User: Which surface of this bacterial RNA-binding protein does the nanobody cover?
Target: MDKIKDIVNDVMGDWAVKREGAGPEAPSAWLKKVLTKKELAHIRFNYFKKGVLGVWVDSSSWLYAFNLKKPDLLEKLRKVAGGIQDIRFRIGVTK
Starting nanobody: QVQLVESGGGLVQAGGSLRLSCAASGSISNILGMGWYRQAPGKQRELVAAIMSSGGTIYADSVKGRFTISRDNAKNTVYLQMNSLKPGDTAVYYCNLQSLRRNDLTAYWGQGTQVTVSS

In silico complex, binder last:
């Protein structure tokens, strides 16, 4: 019964705190599952910590648009990764 | 500080029309967009329509073709023209303004105006 170790290694909070660029499916892969290619071109994963997914966005128009759709986006993200409580967008470099 | 003053709500028969207005006043900088949300009893607040400062518009699927959002930049006022109203449009409608300051997005809300659509 090693499911406890697998659960610990799959811990969303500890994973986000490490902020690793490598490893099993990263939180950035969750964004790829729920966003279109056009949307993905304007964002970059920042962090995942204590259930909060941080995301860089490259313009104020995209920032506004993503914030308007945040409830729908969170619903879709929770279906892909059950530990997500919030997503926060900020303007920054995405490339 | 930003204040939003809503007007235009009321009672209307199904199939009728209403026009909501929301005037923004105060220290207003770097507005990203303005819009309308609504909340019916026992339901979550939902986006109805929004207009970006860039000019783009966004509508909920349930109101497309019936509602039109527009903006008067000279007055910092947003309008929602609501046509072909249905009883399901009954809700408190809230004006929303979002501004950006030093990478912080701040939302401002009006007090809400009641729209009631009767059969």

Reply: It covers a helical face bearing the target's S60, L63, Y64, N67 and L68, plus R90 and I91 on a strand. Numbering is sequential along each chain, not an antibody scheme. All structures and outcomes here are computed, so they are plausible but unverified predictions.

User: Call the best design so far the parent. Do the binder changes G35Q and N103T tighten or loosen the modelled complex?

Reply: They loosen it greatly, leaving no reliable pose. The binder's G35 only grazed target Y64, while N103, in CDR3, packed against and hydrogen-bonded to target R90 and I91. Either change could be responsible.

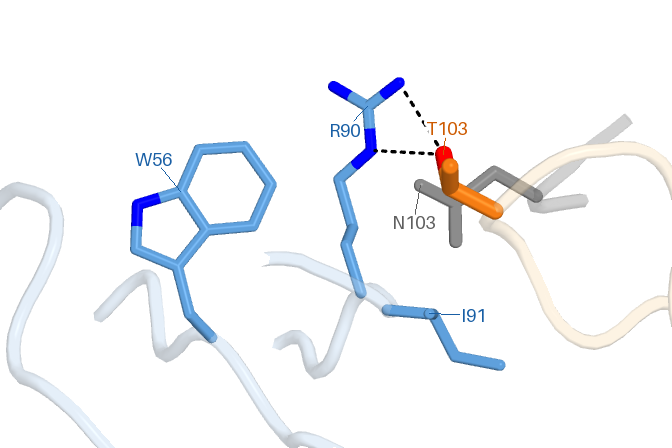
N103T near target W56, R90 and I91, with the old side chain gray, the new orange and target residues blue. The close-ups each come from a single predicted structure, whose polar contacts are dashed; the text follows the consensus of the predictions, so the two can differ.

User: How do M52L and N103D change predicted binding?

Reply: They erode it severely, and no convincing complex forms. M52 lay against target Y64. Aspartate lacks asparagine's side-chain hydrogen-bond donor, which may matter beside I91's backbone, but the changes aren't separated.

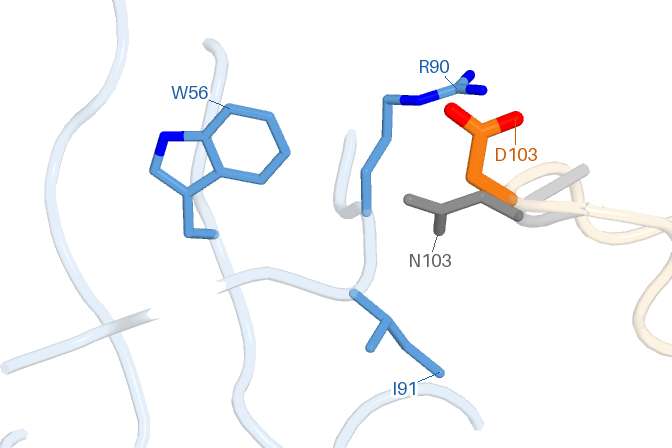
N103D overlaid on the parent's pose, near target W56, R90 and I91.

User: With I51L and S54R, is the design a tighter or looser binder?

Reply: Neither; predicted affinity about matches the parent's, which stays. Both CDR2 positions are peripheral: 51 skims target Y64 either way, and the arginine merely brushes S60 as well as S61.

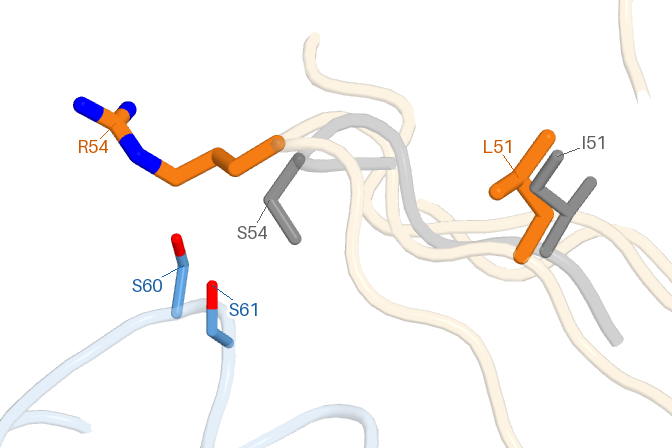
S54R and I51L, with target S60 and S61.

User: Does L105V strengthen or weaken the complex?

Reply: It strengthens it in the model and becomes the parent. Leucine packed on target N67; valine meets L63 too, so the shorter, branched side chain seems to fit the helix better. The gain comes although binder N103 loses its backbone hydrogen bond to R90.

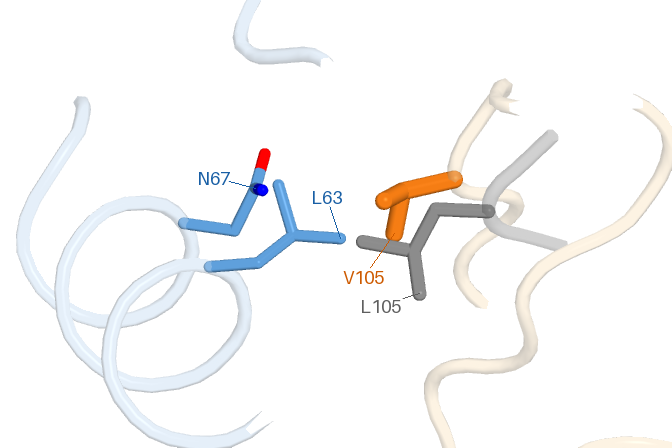
L105V beside target L63 and N67.

User: Does L32P tighten or loosen it?

Reply: It loosens it drastically, with no dependable pose predicted. L32, in CDR1, rested on target S60, L63 and Y64. Proline probably loses that hydrophobic reach and may distort the loop.

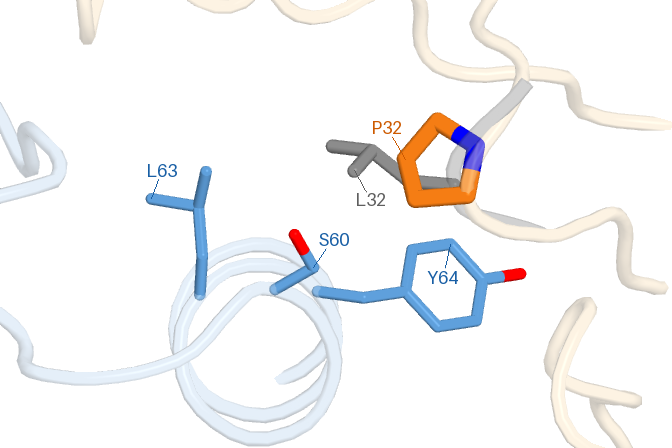
L32P overlaid on the parent's pose, with target S60, L63 and Y64.

User: What do L32N and N103W do to binding?

Reply: They erode predicted binding badly, and the pose becomes uncertain. Polar asparagine replaces the leucine against target L63 and Y64, while bulky tryptophan replaces the asparagine bonded to I91's backbone. Either might suffice.

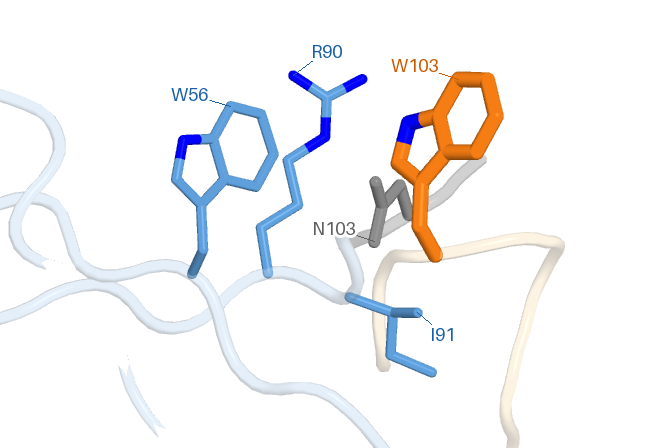
N103W near target W56, R90 and I91.

User: Is the G33M, I58M design tighter or looser than the parent?

Reply: Far looser in the prediction, without a settled pose. G33 scarcely met target Y64, and I58 only skirted A65 and L68. Methionine may not fit where glycine sat, though this pair cannot establish that.

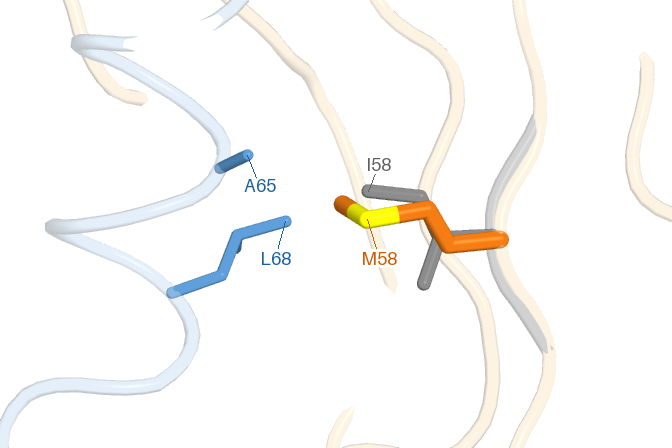
I58M overlaid on the parent's pose, with target A65 and L68.

User: Does M52P strengthen or weaken the complex?

Reply: It does neither appreciably in the model, so it isn't kept. Methionine packed on target S61 and Y64; proline retains Y64, and binder N103 regains its backbone bond to R90. A long side chain seems unnecessary here.

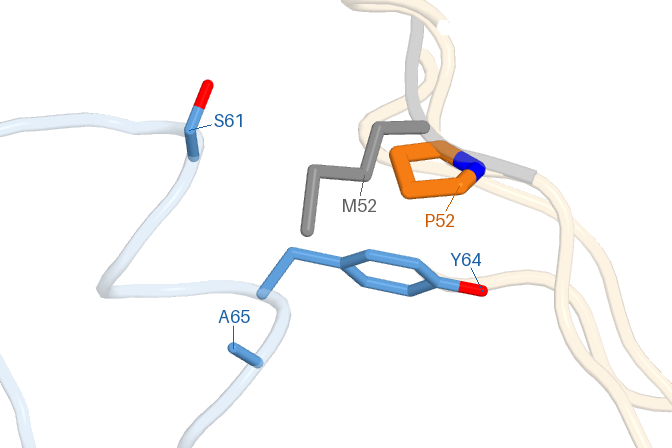
M52P with target S61, Y64 and A65.

User: Does I51L alone tighten or loosen it?

Reply: Neither; the modelled complex is about as tight, and the parent stands. Both residues hardly reach target Y64. Binder I58 now settles against A65, without evident benefit.

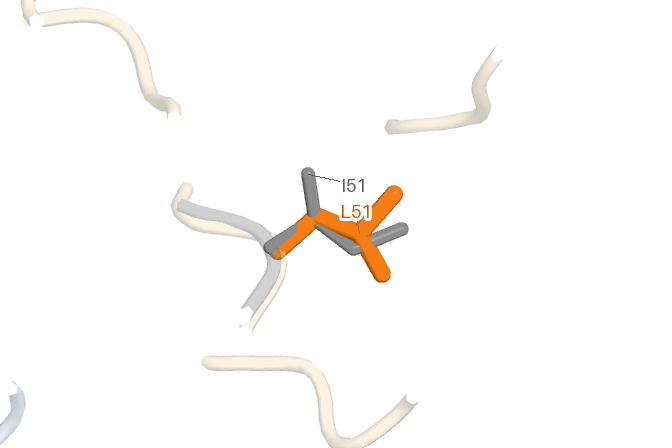
I51L, with no target residue close enough to draw.

User: How does A50D affect binding?

Reply: It sharply erodes predicted binding, and no credible pose remains. A50 nestled against target Y64 and L68, where burying a larger, charged group is probably costly.

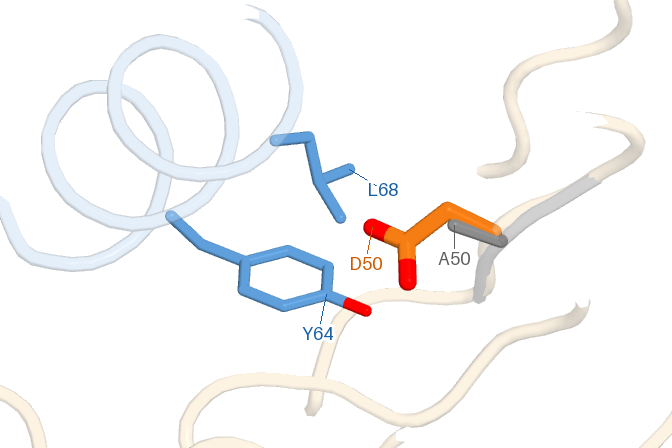
A50D overlaid on the parent's pose, with target Y64 and L68.

User: Relative to the parent, is Q98F tighter or looser?

Reply: Tighter, by prediction, and it becomes the parent, carrying L105V along. Glutamine packed only on target Y64, whereas phenylalanine spans Y64, N67 and L68. Its broad nonpolar ring plausibly suits this largely hydrophobic patch.

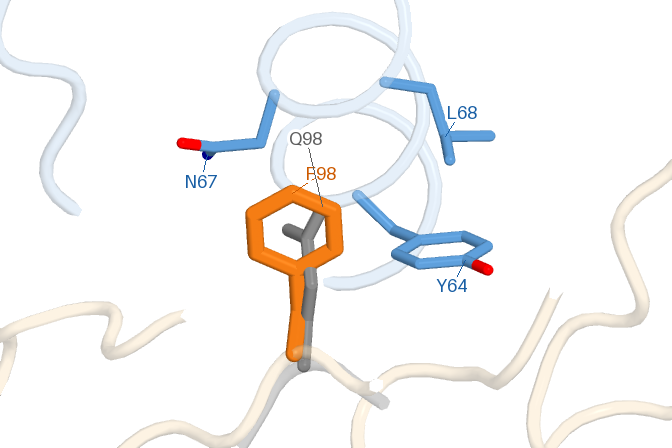
Q98F beside target Y64, N67 and L68.

User: Does F98L then strengthen or weaken the complex?

Reply: Neither, to any clear degree in the model, so F98 stays. Leucine keeps target Y64 but gives up N67 and L68, and binder Y37 loses a hydrogen bond to L68's backbone. Hydrophobic character may therefore matter more than the ring's extra reach.

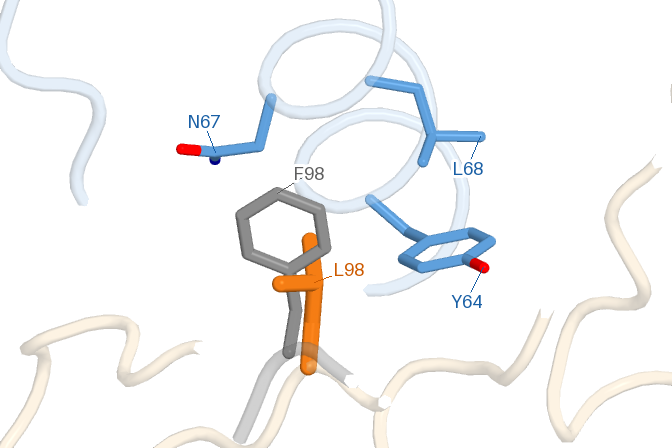
F98L beside target Y64, N67 and L68.

User: Does N103V tighten or loosen it?

Reply: It loosens the modelled complex and is dropped. Valine still packs on target R90 and I91 and bonds to I91 backbone to backbone, but has no polar side chain and lacks the parent's backbone bond to R90. Binder L100 also shifts from L63 to I91.

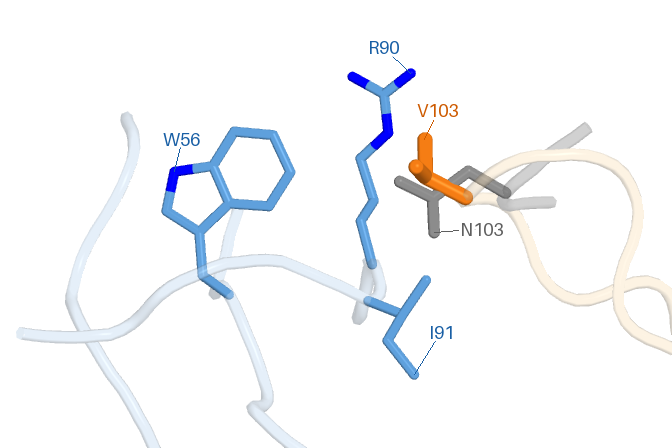
N103V near target W56, R90 and I91.

User: How do N103K and D104R change binding?

Reply: They erode it heavily in the prediction. Lysine keeps only the packing on target R90, losing the hydrogen bonds and I91. D104, paired with R90 at the start, bridged to target R88 in this parent; arginine finds no stable partner. The blame can't be divided.

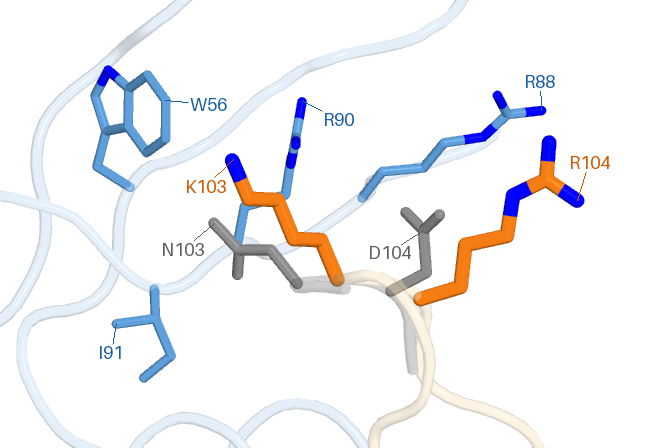
N103K and D104R near target W56, R88, R90 and I91.

User: Is N103L tighter or looser than the parent?

Reply: Looser, as computed. Leucine lies against target R90 but loses I91 and the hydrogen bonds. Asparagine's size is roughly preserved, which suggests its polar amide is what counts.

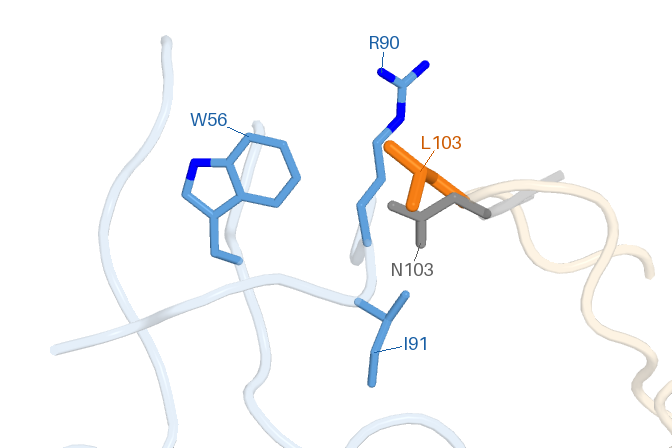
N103L near target W56, R90 and I91.

User: Does V105Q strengthen or weaken the complex?

Reply: It weakens the predicted complex greatly. Glutamine retains target L63 and N67 and even adds a hydrogen bond to N67. However, binder L32 leaves L63 and F98 leaves L68, while L100 picks up I91. The longer polar side chain may disturb the surrounding packing.

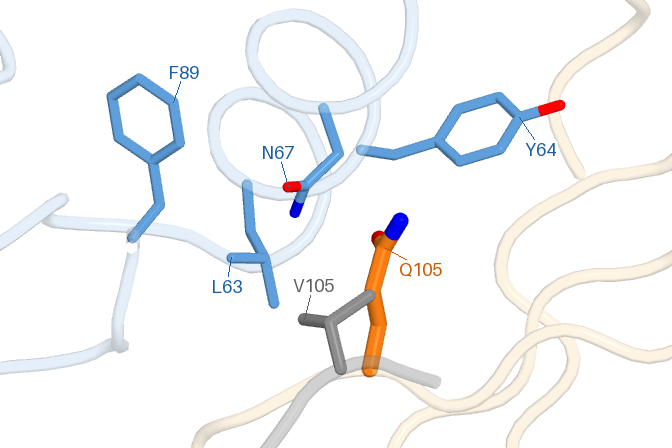
V105Q with target L63, Y64, N67 and F89.

User: Do M52P and D104K together tighten or loosen it?

Reply: They tighten it in the model, and both enter the parent. Proline packs on target Y64 as methionine did, while lysine gives up the R88 salt bridge and just grazes R90. These contacts don't explain the gain. M52P alone was neutral on an earlier parent, which hints at D104K without isolating it.

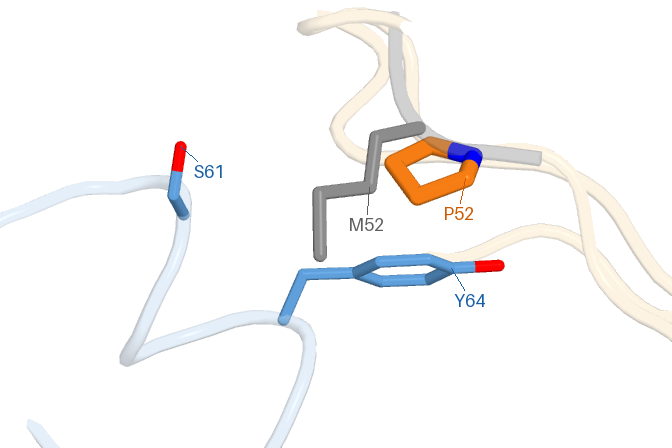
M52P beside target S61 and Y64.

User: What does G33D do to binding?

Reply: It erodes predicted binding severely, leaving no trustworthy pose, so the parent stays. Glycine only skimmed target Y64. Since the design containing G33M also lost its pose, this spot may lack room for a sizeable side chain or need glycine's flexibility.

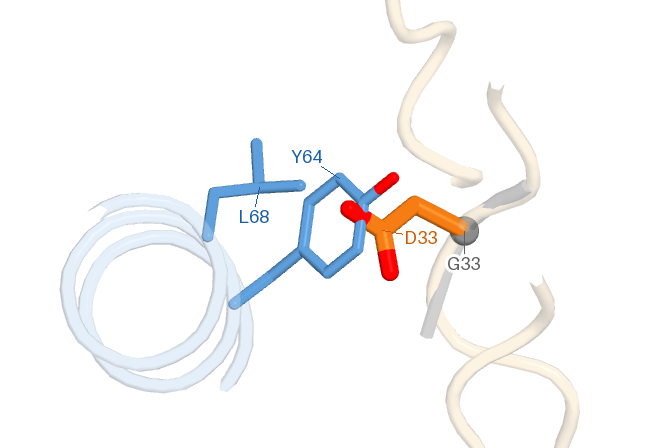
G33D overlaid on the parent's pose, with target Y64 and L68.

User: Which design is best overall?

Reply: The one combining M52P, Q98F, D104K and L105V, predicted to bind far better than the start, with a confidently modelled interface: QVQLVESGGGLVQAGGSLRLSCAASGSISNILGMGWYRQAPGKQRELVAAIPSSGGTIYADSVKGRFTISRDNAKNTVYLQMNSLKPGDTAVYYCNLFSLRRNKVTAYWGQGTQVTVSS

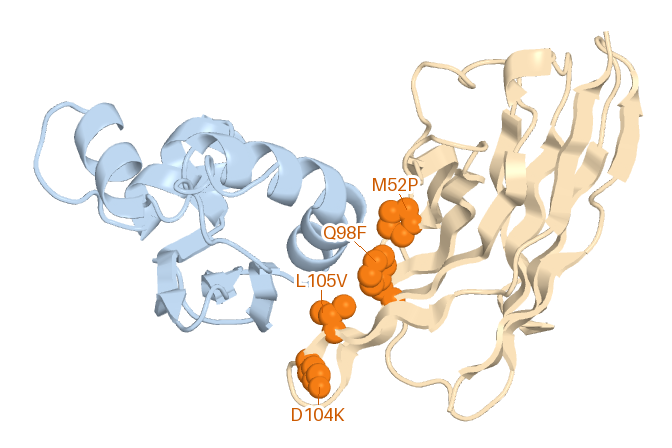
The final complex, target pale blue and binder pale orange, with side chains that differ from the start as orange spheres.

User: What does this target want from a binder?

Reply: The predictions favor nonpolar cover over the target's L63, Y64, N67 and L68. On the binder, that means leucine at 32, small alanine at 50, phenylalanine or leucine at 98 and compact valine at 105, supported by Y37, L100 and proline or methionine at 52. At the target's R90 and I91, they favor asparagine at binder 103, which both packs and hydrogen-bonds.

Binder positions 51 and 54 appear tolerant, and the salt bridge from 104 seems dispensable. The predictions argue against charge at 50, proline at 32, glutamine at 105, replacing G33, and trading N103 for a hydrophobic side chain.